The target is a bacterial flavin reductase-like domain-containing protein.

Target sequence: MSFKKINVDEIVLNPFKAIGKDWLLISALNRDKVNTMTASWGGIGVIWNKNIVTVYIRPQRYTREFVDASDHFTLTFFEGYKKELGVLGSKSGRDVNKIDEVGFDVEMVDNQPTFKQGKMTFVCKKLYKGKITPEGFIDDKLDNNYYPEKDYHYVYIGEIENAYVNEKD

Starting minibinder sequence: GARELLEELQAETDVEKRRAIAEELAQALKESDYPDALEIVEEALQFFMNHLGPDHPKNKEVSEVLEEAIYKVLRSQ

Here is the predicted structure of the unmutated complex.
Amino acid sequence: MSFKKINVDEIVLNPFKAIGKDWLLISALNRDKVNTMTASWGGIGVIWNKNIVTVYIRPQRYTREFVDASDHFTLTFFEGYKKELGVLGSKSGRDVNKIDEVGFDVEMVDNQPTFKQGKMTFVCKKLYKGKITPEGFIDDKLDNNYYPEKDYHYVYIGEIENAYVNEKD
Amino acid sequence: GARELLEELQAETDVEKRRAIAEELAQALKESDYPDALEIVEEALQFFMNHLGPDHPKNKEVSEVLEEAIYKVLRSQ
Repeated sequence: MSFKKINVDEIVLNPFKAIGKDWLLISALNRDKVNTMTASWGGIGVIWNKNIVTVYIRPQRYTREFVDASDHFTLTFFEGYKKELGVLGSKSGRDVNKIDEVGFDVEMVDNQPTFKQGKMTFVCKKLYKGKITPEGFIDDKLDNNYYPEKDYHYVYIGEIENAYVNEKD
Repeated sequence: GARELLEELQAETDVEKRRAIAEELAQALKESDYPDALEIVEEALQFFMNHLGPDHPKNKEVSEVLEEAIYKVLRSQ
């Protein structure tokens, strides 16, 4: 099996399932080091006449340092692998090689990291970095429930430059 | 049971109370064969990833307690 490039118009997925139920990995390079984190929040859409993703990363996460350090990041979607995604979401790459621990194999597409076990990969160029701010909450319960420590998520918007699907040979 | 403890954990914002609830949840998951144990574990993982995280210094003890219990349930699947 290998990743094959597809046109962005050929992407078929339900983001509520693919992100919220199946989860994904956000990955980036810092110099030559790969780090990743599991995410169940995000978006897929269109702004500035570009096909984009939106990812949310709390300031203290190790992966935030990698996304900040790179012009690109990737999203890797999976069918299955919930045990592995759980480990990757619950452990810090600061302390352990969590990718090796779960037995995932890093593969490079467009010189960006993805995983052989992934179903689909978006290679994304960073366009915008923002932050959820307390002034933006119309429903104050969201601020109180999700940010009691005031560690508001950074919001990264990236253009989907290329999409890849892992197909059986 | 474990479902009610998960709902309590999801609603709690105080670190000390989160830790106490997480310890009870971890114990409940270890002691029981819940028919929906995998679903409960996946929801707990999602809560952990989105609210606690391994890199959050104030949630370190909660993270350690939950991770062990969640991992054991996941391993048995």

All structures and binding outcomes described here are computational estimates, and none has been measured.

The Met49→Gln change seems to hurt predicted binding. In the starting design, Met49 on the binder's third helix lies against target Trp23, Thr38 and Gly89. Glutamine has a similar reach but ends in a polar amide, which may suit this patch less well than a nonpolar thioether. The variant cannot be placed reliably on the target, so its contacts are unknown.

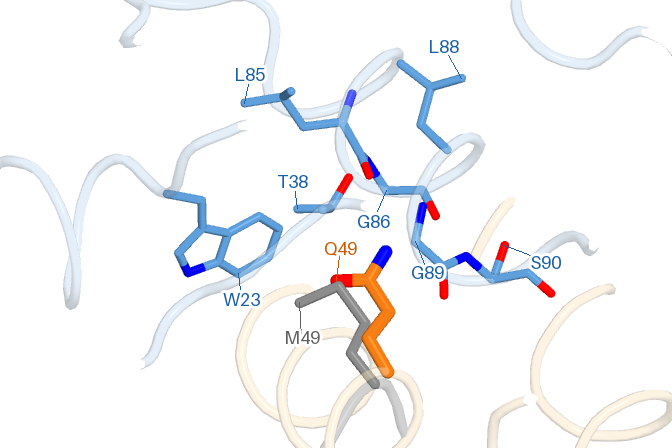
Met49→Gln overlaid on the earlier design's pose, with the old side chain in gray, the new one in orange, and target residues including Trp23, Thr38 and Gly89 in blue. Dashes in these pictures mark polar contacts in a single prediction; the text follows the consensus of the predictions, so the two can differ.

Met49→Thr, within the binding region of the binder, is predicted to strongly disfavor binding. Again the modelled arrangement is uncertain. Threonine is short and branched, and probably cannot span the surface that methionine covers between target Trp23 and Gly89. Met49 stays.

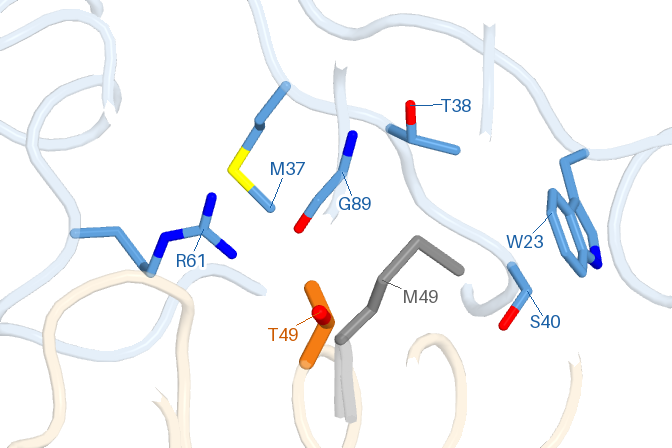
Met49→Thr overlaid on the earlier design's pose, near target Trp23, Thr38 and Gly89.

In the Leu45→Thr variant, computed target binding is greatly enhanced. Both side chains, on the third helix, rest against target Trp23 and Gly86. Elsewhere, binder Arg18 gains a hydrogen bond to target Asn145, binder Arg19 a salt bridge to target Glu149, and binder Ile70 a contact with target Gly86. The smaller residue may let the neighboring helices settle closer to the target. This becomes the best design so far.

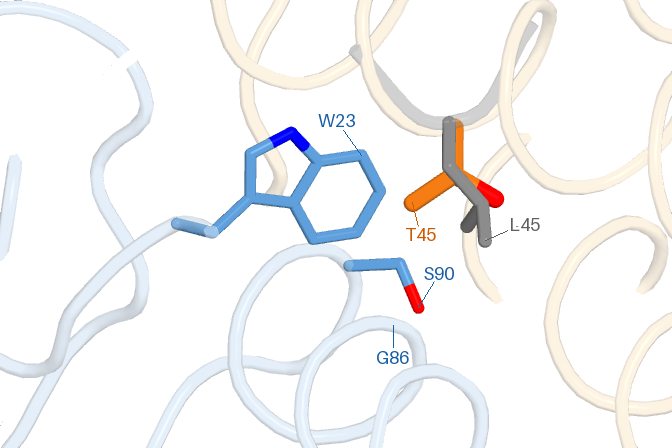
Leu45→Thr beside target Trp23, Gly86 and Ser90.

The Thr45→Asn change is predicted to hurt considerably. Asparagine still touches target Gly86 and adds a hydrogen bond to its backbone, but loses threonine's contact with target Trp23. The new bond apparently cannot replace packing against the indole ring, for which threonine's methyl group is better suited. Thr45 is kept.

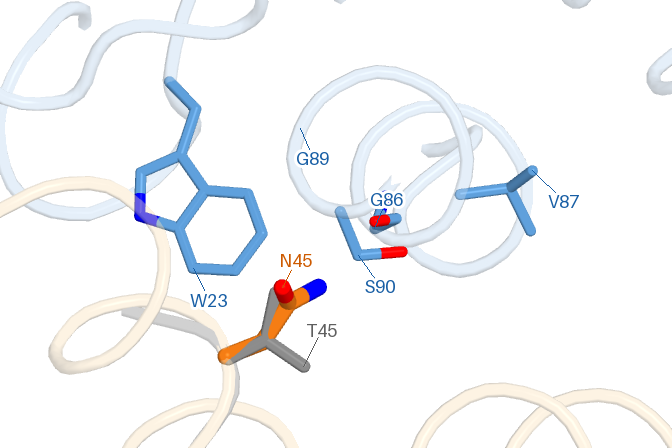
Thr45→Asn with target Trp23, Gly86 and their neighbors.

Ile70→Met, on the binder's fourth helix, disfavors binding in the model. Both residues contact target Gly86 and Val87, so the contacts alone do not explain the decline. One possibility is that the more flexible methionine gives up more freedom to cover the same surface.

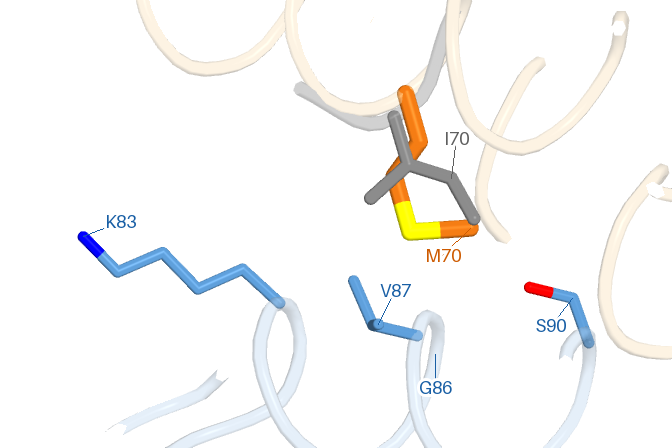
Ile70→Met near target Lys83, Gly86, Val87 and Ser90.

With Gln46→Phe, predicted target binding is sharply diminished. Gln46, on the binder's third helix, lies against target Trp23 and Ser40 and hydrogen-bonds to the serine. No dependable placement emerges for the variant, but a phenyl ring cannot make that bond and may also be too bulky for the site.

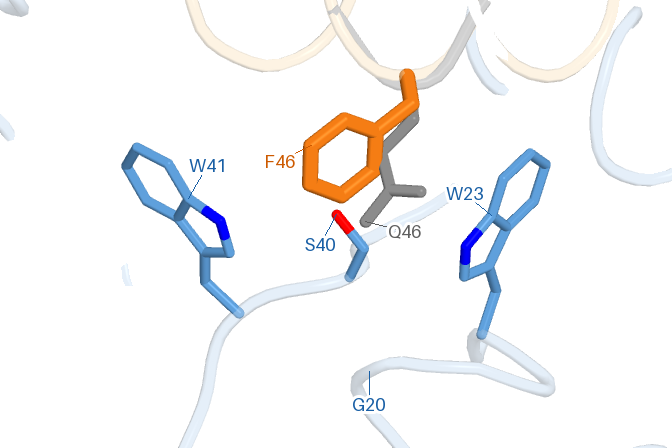
Gln46→Phe among target Gly20, Trp23, Ser40 and Trp41.

The Thr45→Arg change seems to hurt modelled binding badly. Threonine fits against target Trp23 and Gly86, whereas the arginine variant's position on the target is uncertain. A long, charged side chain is plausibly hard to accommodate where even leucine fares worse than threonine.

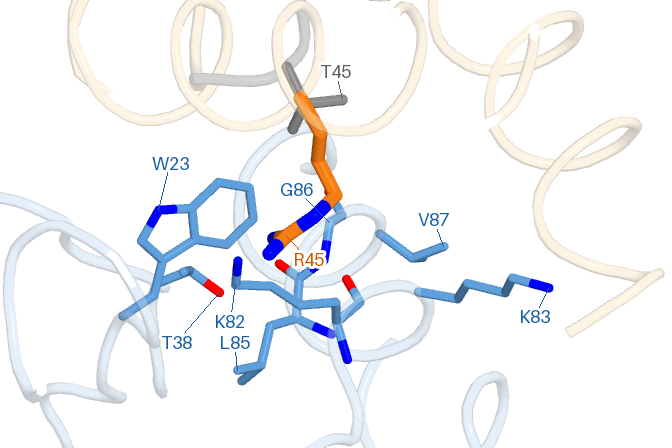
Thr45→Arg overlaid on the earlier design's pose, near target Trp23, Lys82 and Gly86.

Glu42→Gln, within the binding region of the third helix, has an essentially neutral influence on predicted binding. Glutamate forms a salt bridge with target Lys82, while the uncharged glutamine keeps only the packing against it. This suggests that the charge pair contributes little, as often happens when water competes for both partners. Glu42 is retained.

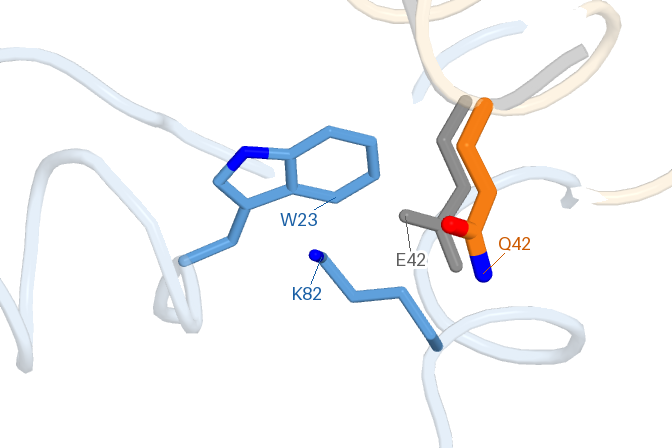
Glu42→Gln with target Trp23 and Lys82.

In the Asp55→Lys variant, computed target binding is greatly diminished. From a binder loop, Asp55 forms salt bridges with target Arg61 and Arg94 and hydrogen bonds with target Ser92 and the Tyr62 backbone. Lysine only grazes target Ser92 and Asp95, probably because the arginines repel it. Binder Tyr71 gains a hydrogen bond to target Glu101, but binder Arg18 loses its bond to target Asn145.

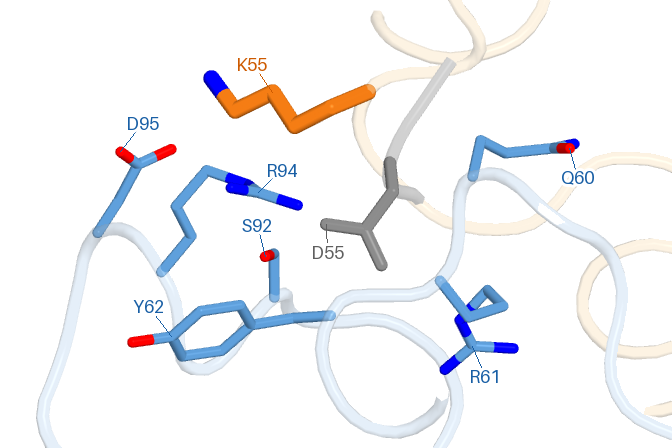
Asp55→Lys near target Arg61, Ser92, Arg94 and Asp95.

The Gly53→Asn change seems to help predicted binding. Glycine, in the same binder loop, has no lasting contact with the target. Asparagine hydrogen-bonds to target Gln60 and rests against target Arg61, which appears to outweigh a lost contact between binder Pro54 and target Ser92. The best design so far now carries Thr45 and Asn53.

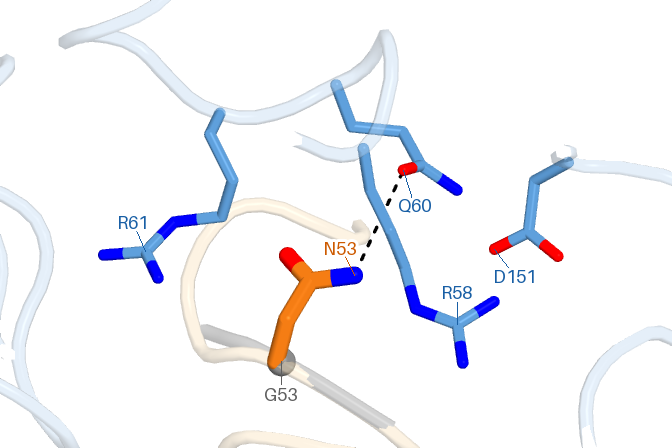
Gly53→Asn with target Arg58, Gln60, Arg61 and Asp151.

Glu23→Lys, on the binder's second helix, is expected to have little influence on binding. Neither side chain engages the target consistently, which probably explains why a charge reversal is tolerated. The hydrogen bond from binder Gln46 to target Ser40 disappears at no evident cost. The substitution is not carried forward.

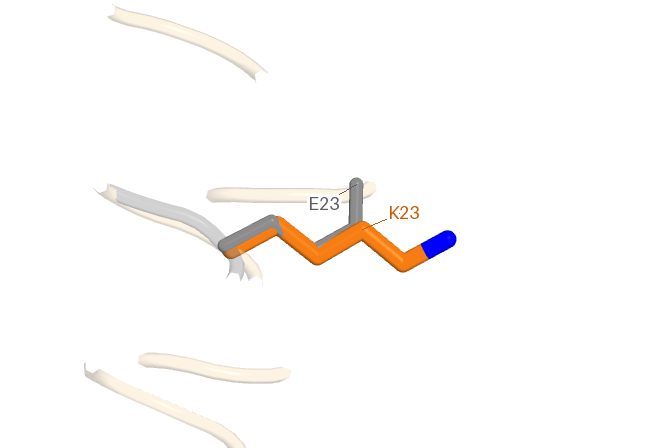
Glu23→Lys, with no target residue near enough to be shown.

With Asp55→Glu, modelled target binding is diminished. Glutamate preserves the salt bridge to target Arg94 and the hydrogen bonds to target Ser92 and the Tyr62 backbone, but loses the salt bridge to target Arg61. Added packing by binder Val15, Glu42 and Asn53 does not make up the difference. The charge is unchanged, so the extra methylene probably places the carboxylate less well.

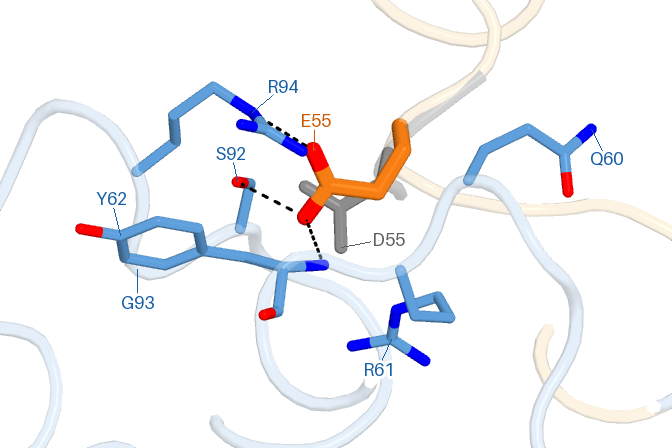
Asp55→Glu among target Arg61, Tyr62, Ser92 and Arg94.

The Met49→His change is predicted to hurt severely. Histidine still meets target Trp23 and Gly89 but no longer reaches target Thr38. Taken with the glutamine and threonine variants, this suggests that the site prefers a long, flexible, nonpolar side chain to a polar one, whether linear, branched or cyclic.

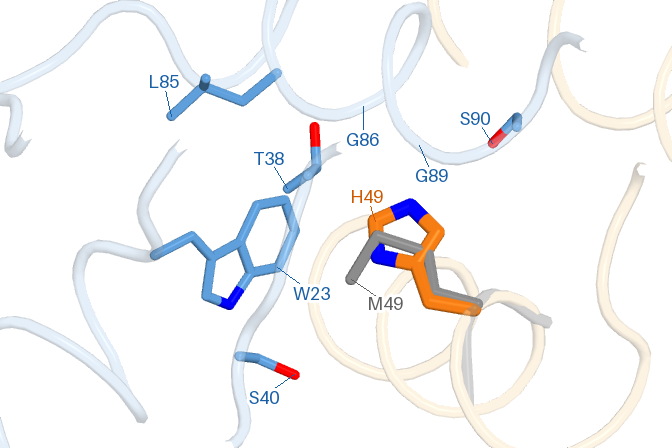
Met49→His beside target Trp23, Thr38 and Gly89.

Arg18→Thr, within the binding region of the second helix, strongly disfavors computed binding. Arginine hydrogen-bonds to both the side chain and the backbone of target Asn145. Threonine makes no persistent contact and is presumably too short to cross the gap. A new contact between binder Val15 and target Pro148 does not compensate.

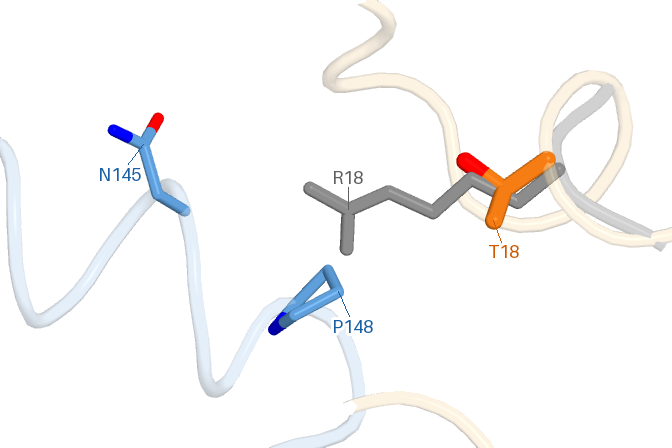
Arg18→Thr with target Asn145 and Pro148.

In the Asp55→Trp variant, predicted target binding falls steeply. Tryptophan leans on target Arg61 but makes none of aspartate's salt bridges or hydrogen bonds, the likely cause of the decline. Binder Asn53 and Tyr71 gain hydrogen bonds, while binder Val15, Arg18 and Met49 lose contacts with target Glu149, Asn145 and Trp23, respectively. The bulky ring may therefore shift the wider interface.

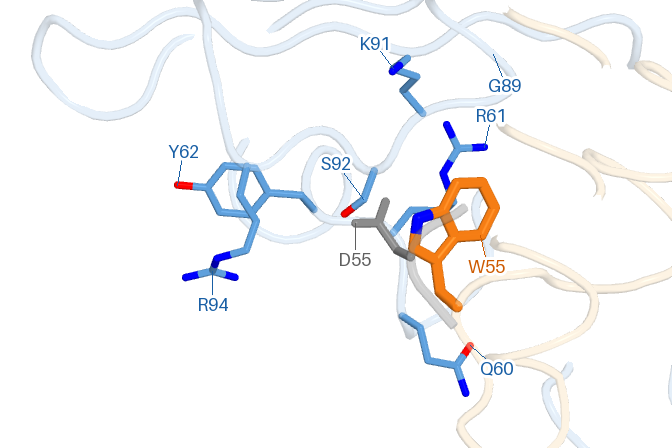
Asp55→Trp near target Arg61, Tyr62, Ser92 and Arg94.

The Leu74→Tyr change seems to help binding in the model. On the binder's fourth helix, leucine touches target Lys83, whereas tyrosine extends to target Lys82 as well. Lysine has a long hydrocarbon stem beneath its charge, and a broad aromatic ring may cover such stems more fully. Tyr74 joins Thr45 and Asn53 in the best design so far, despite the loss of binder Gln46's hydrogen bond to target Ser40.

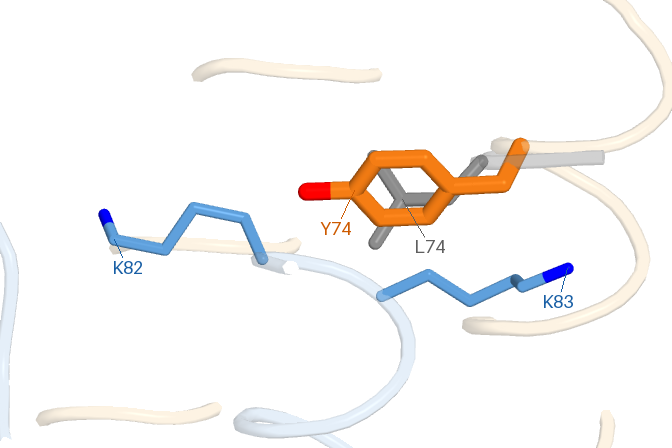
Leu74→Tyr beside target Lys82 and Lys83.

Tyr74→Lys, at the same site, is predicted to disfavor binding. The new lysine keeps the contact with target Lys83 but gives up the one with target Lys82. It also brings a positive charge near these positive side chains, so repulsion may add to the loss of packing. Tyr74 stays.

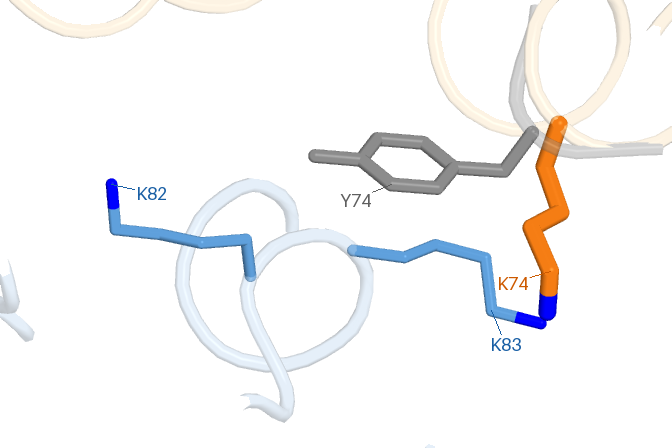
Tyr74→Lys with target Lys82 and Lys83.

With Arg19→Tyr, computed target binding is greatly diminished. Arginine, on the binder's second helix, forms a salt bridge with target Glu149, while tyrosine finds no stable partner. Contacts also rearrange elsewhere: binder Gln46 switches its hydrogen bond from target Trp23 to Ser40, binder Val15 and Met49 gain packing, and binder Asn53 and Pro54 lose some. The salt bridge may thus help hold the whole binder in register, and Arg19 is kept.

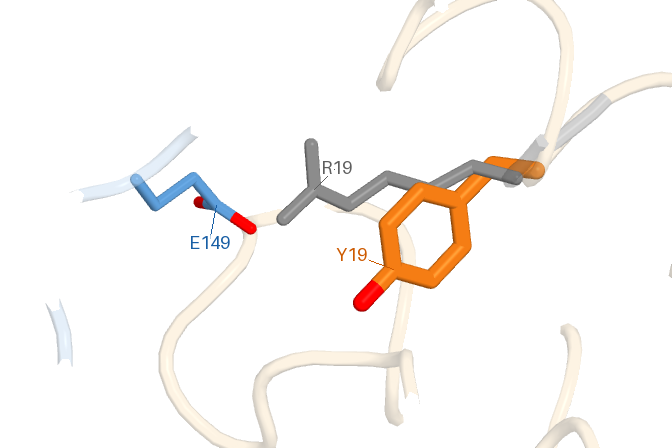
Arg19→Tyr near target Glu149.

The best design overall combines Leu45→Thr, Gly53→Asn and Leu74→Tyr. It is predicted to bind far better than the starting design, and its interface is modelled with confidence.

Final sequence: GARELLEELQAETDVEKRRAIAEELAQALKESDYPDALEIVEEATQFFMNHLNPDHPKNKEVSEVLEEAIYKVYRSQ

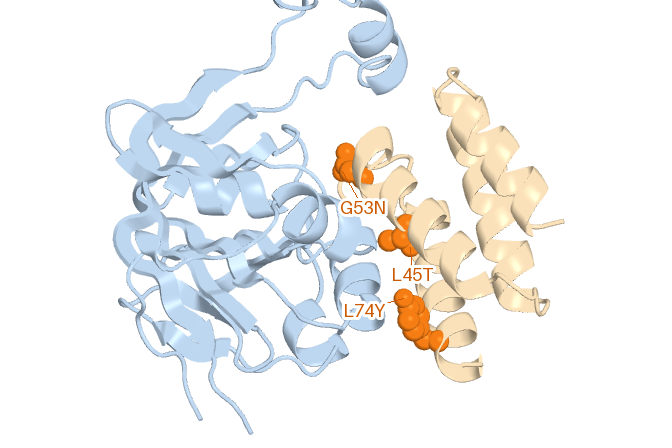
The final complex, with the target in pale blue, the binder in pale orange, and the side chains introduced by Leu45→Thr, Gly53→Asn and Leu74→Tyr as orange spheres.

For this target, the predictions favor a binder whose third helix fits closely around target Trp23, with a compact threonine at position 45, glutamine at 46 and a flexible, nonpolar methionine at 49. In the following loop, they favor a short acidic side chain at 55 to pair with target Arg61 and Arg94, and an amide at 53 to reach target Gln60. On the second helix, long arginines at 18 and 19 engage target Asn145 and Glu149. On the fourth, branched Ile70 covers target Gly86 and Val87, and aromatic Tyr74 spans target Lys82 and Lys83.

The same predictions advise against larger residues at binder position 45, phenylalanine at 46, polar residues at 49, and a longer, bulkier or positive side chain at 55. They also disfavor methionine at 70, lysine at 74, and replacements that break the polar contacts of Arg18 or Arg19. Charge appears to matter little at binder positions 23 and 42, so a modelled salt bridge is best judged by what happens when it is removed.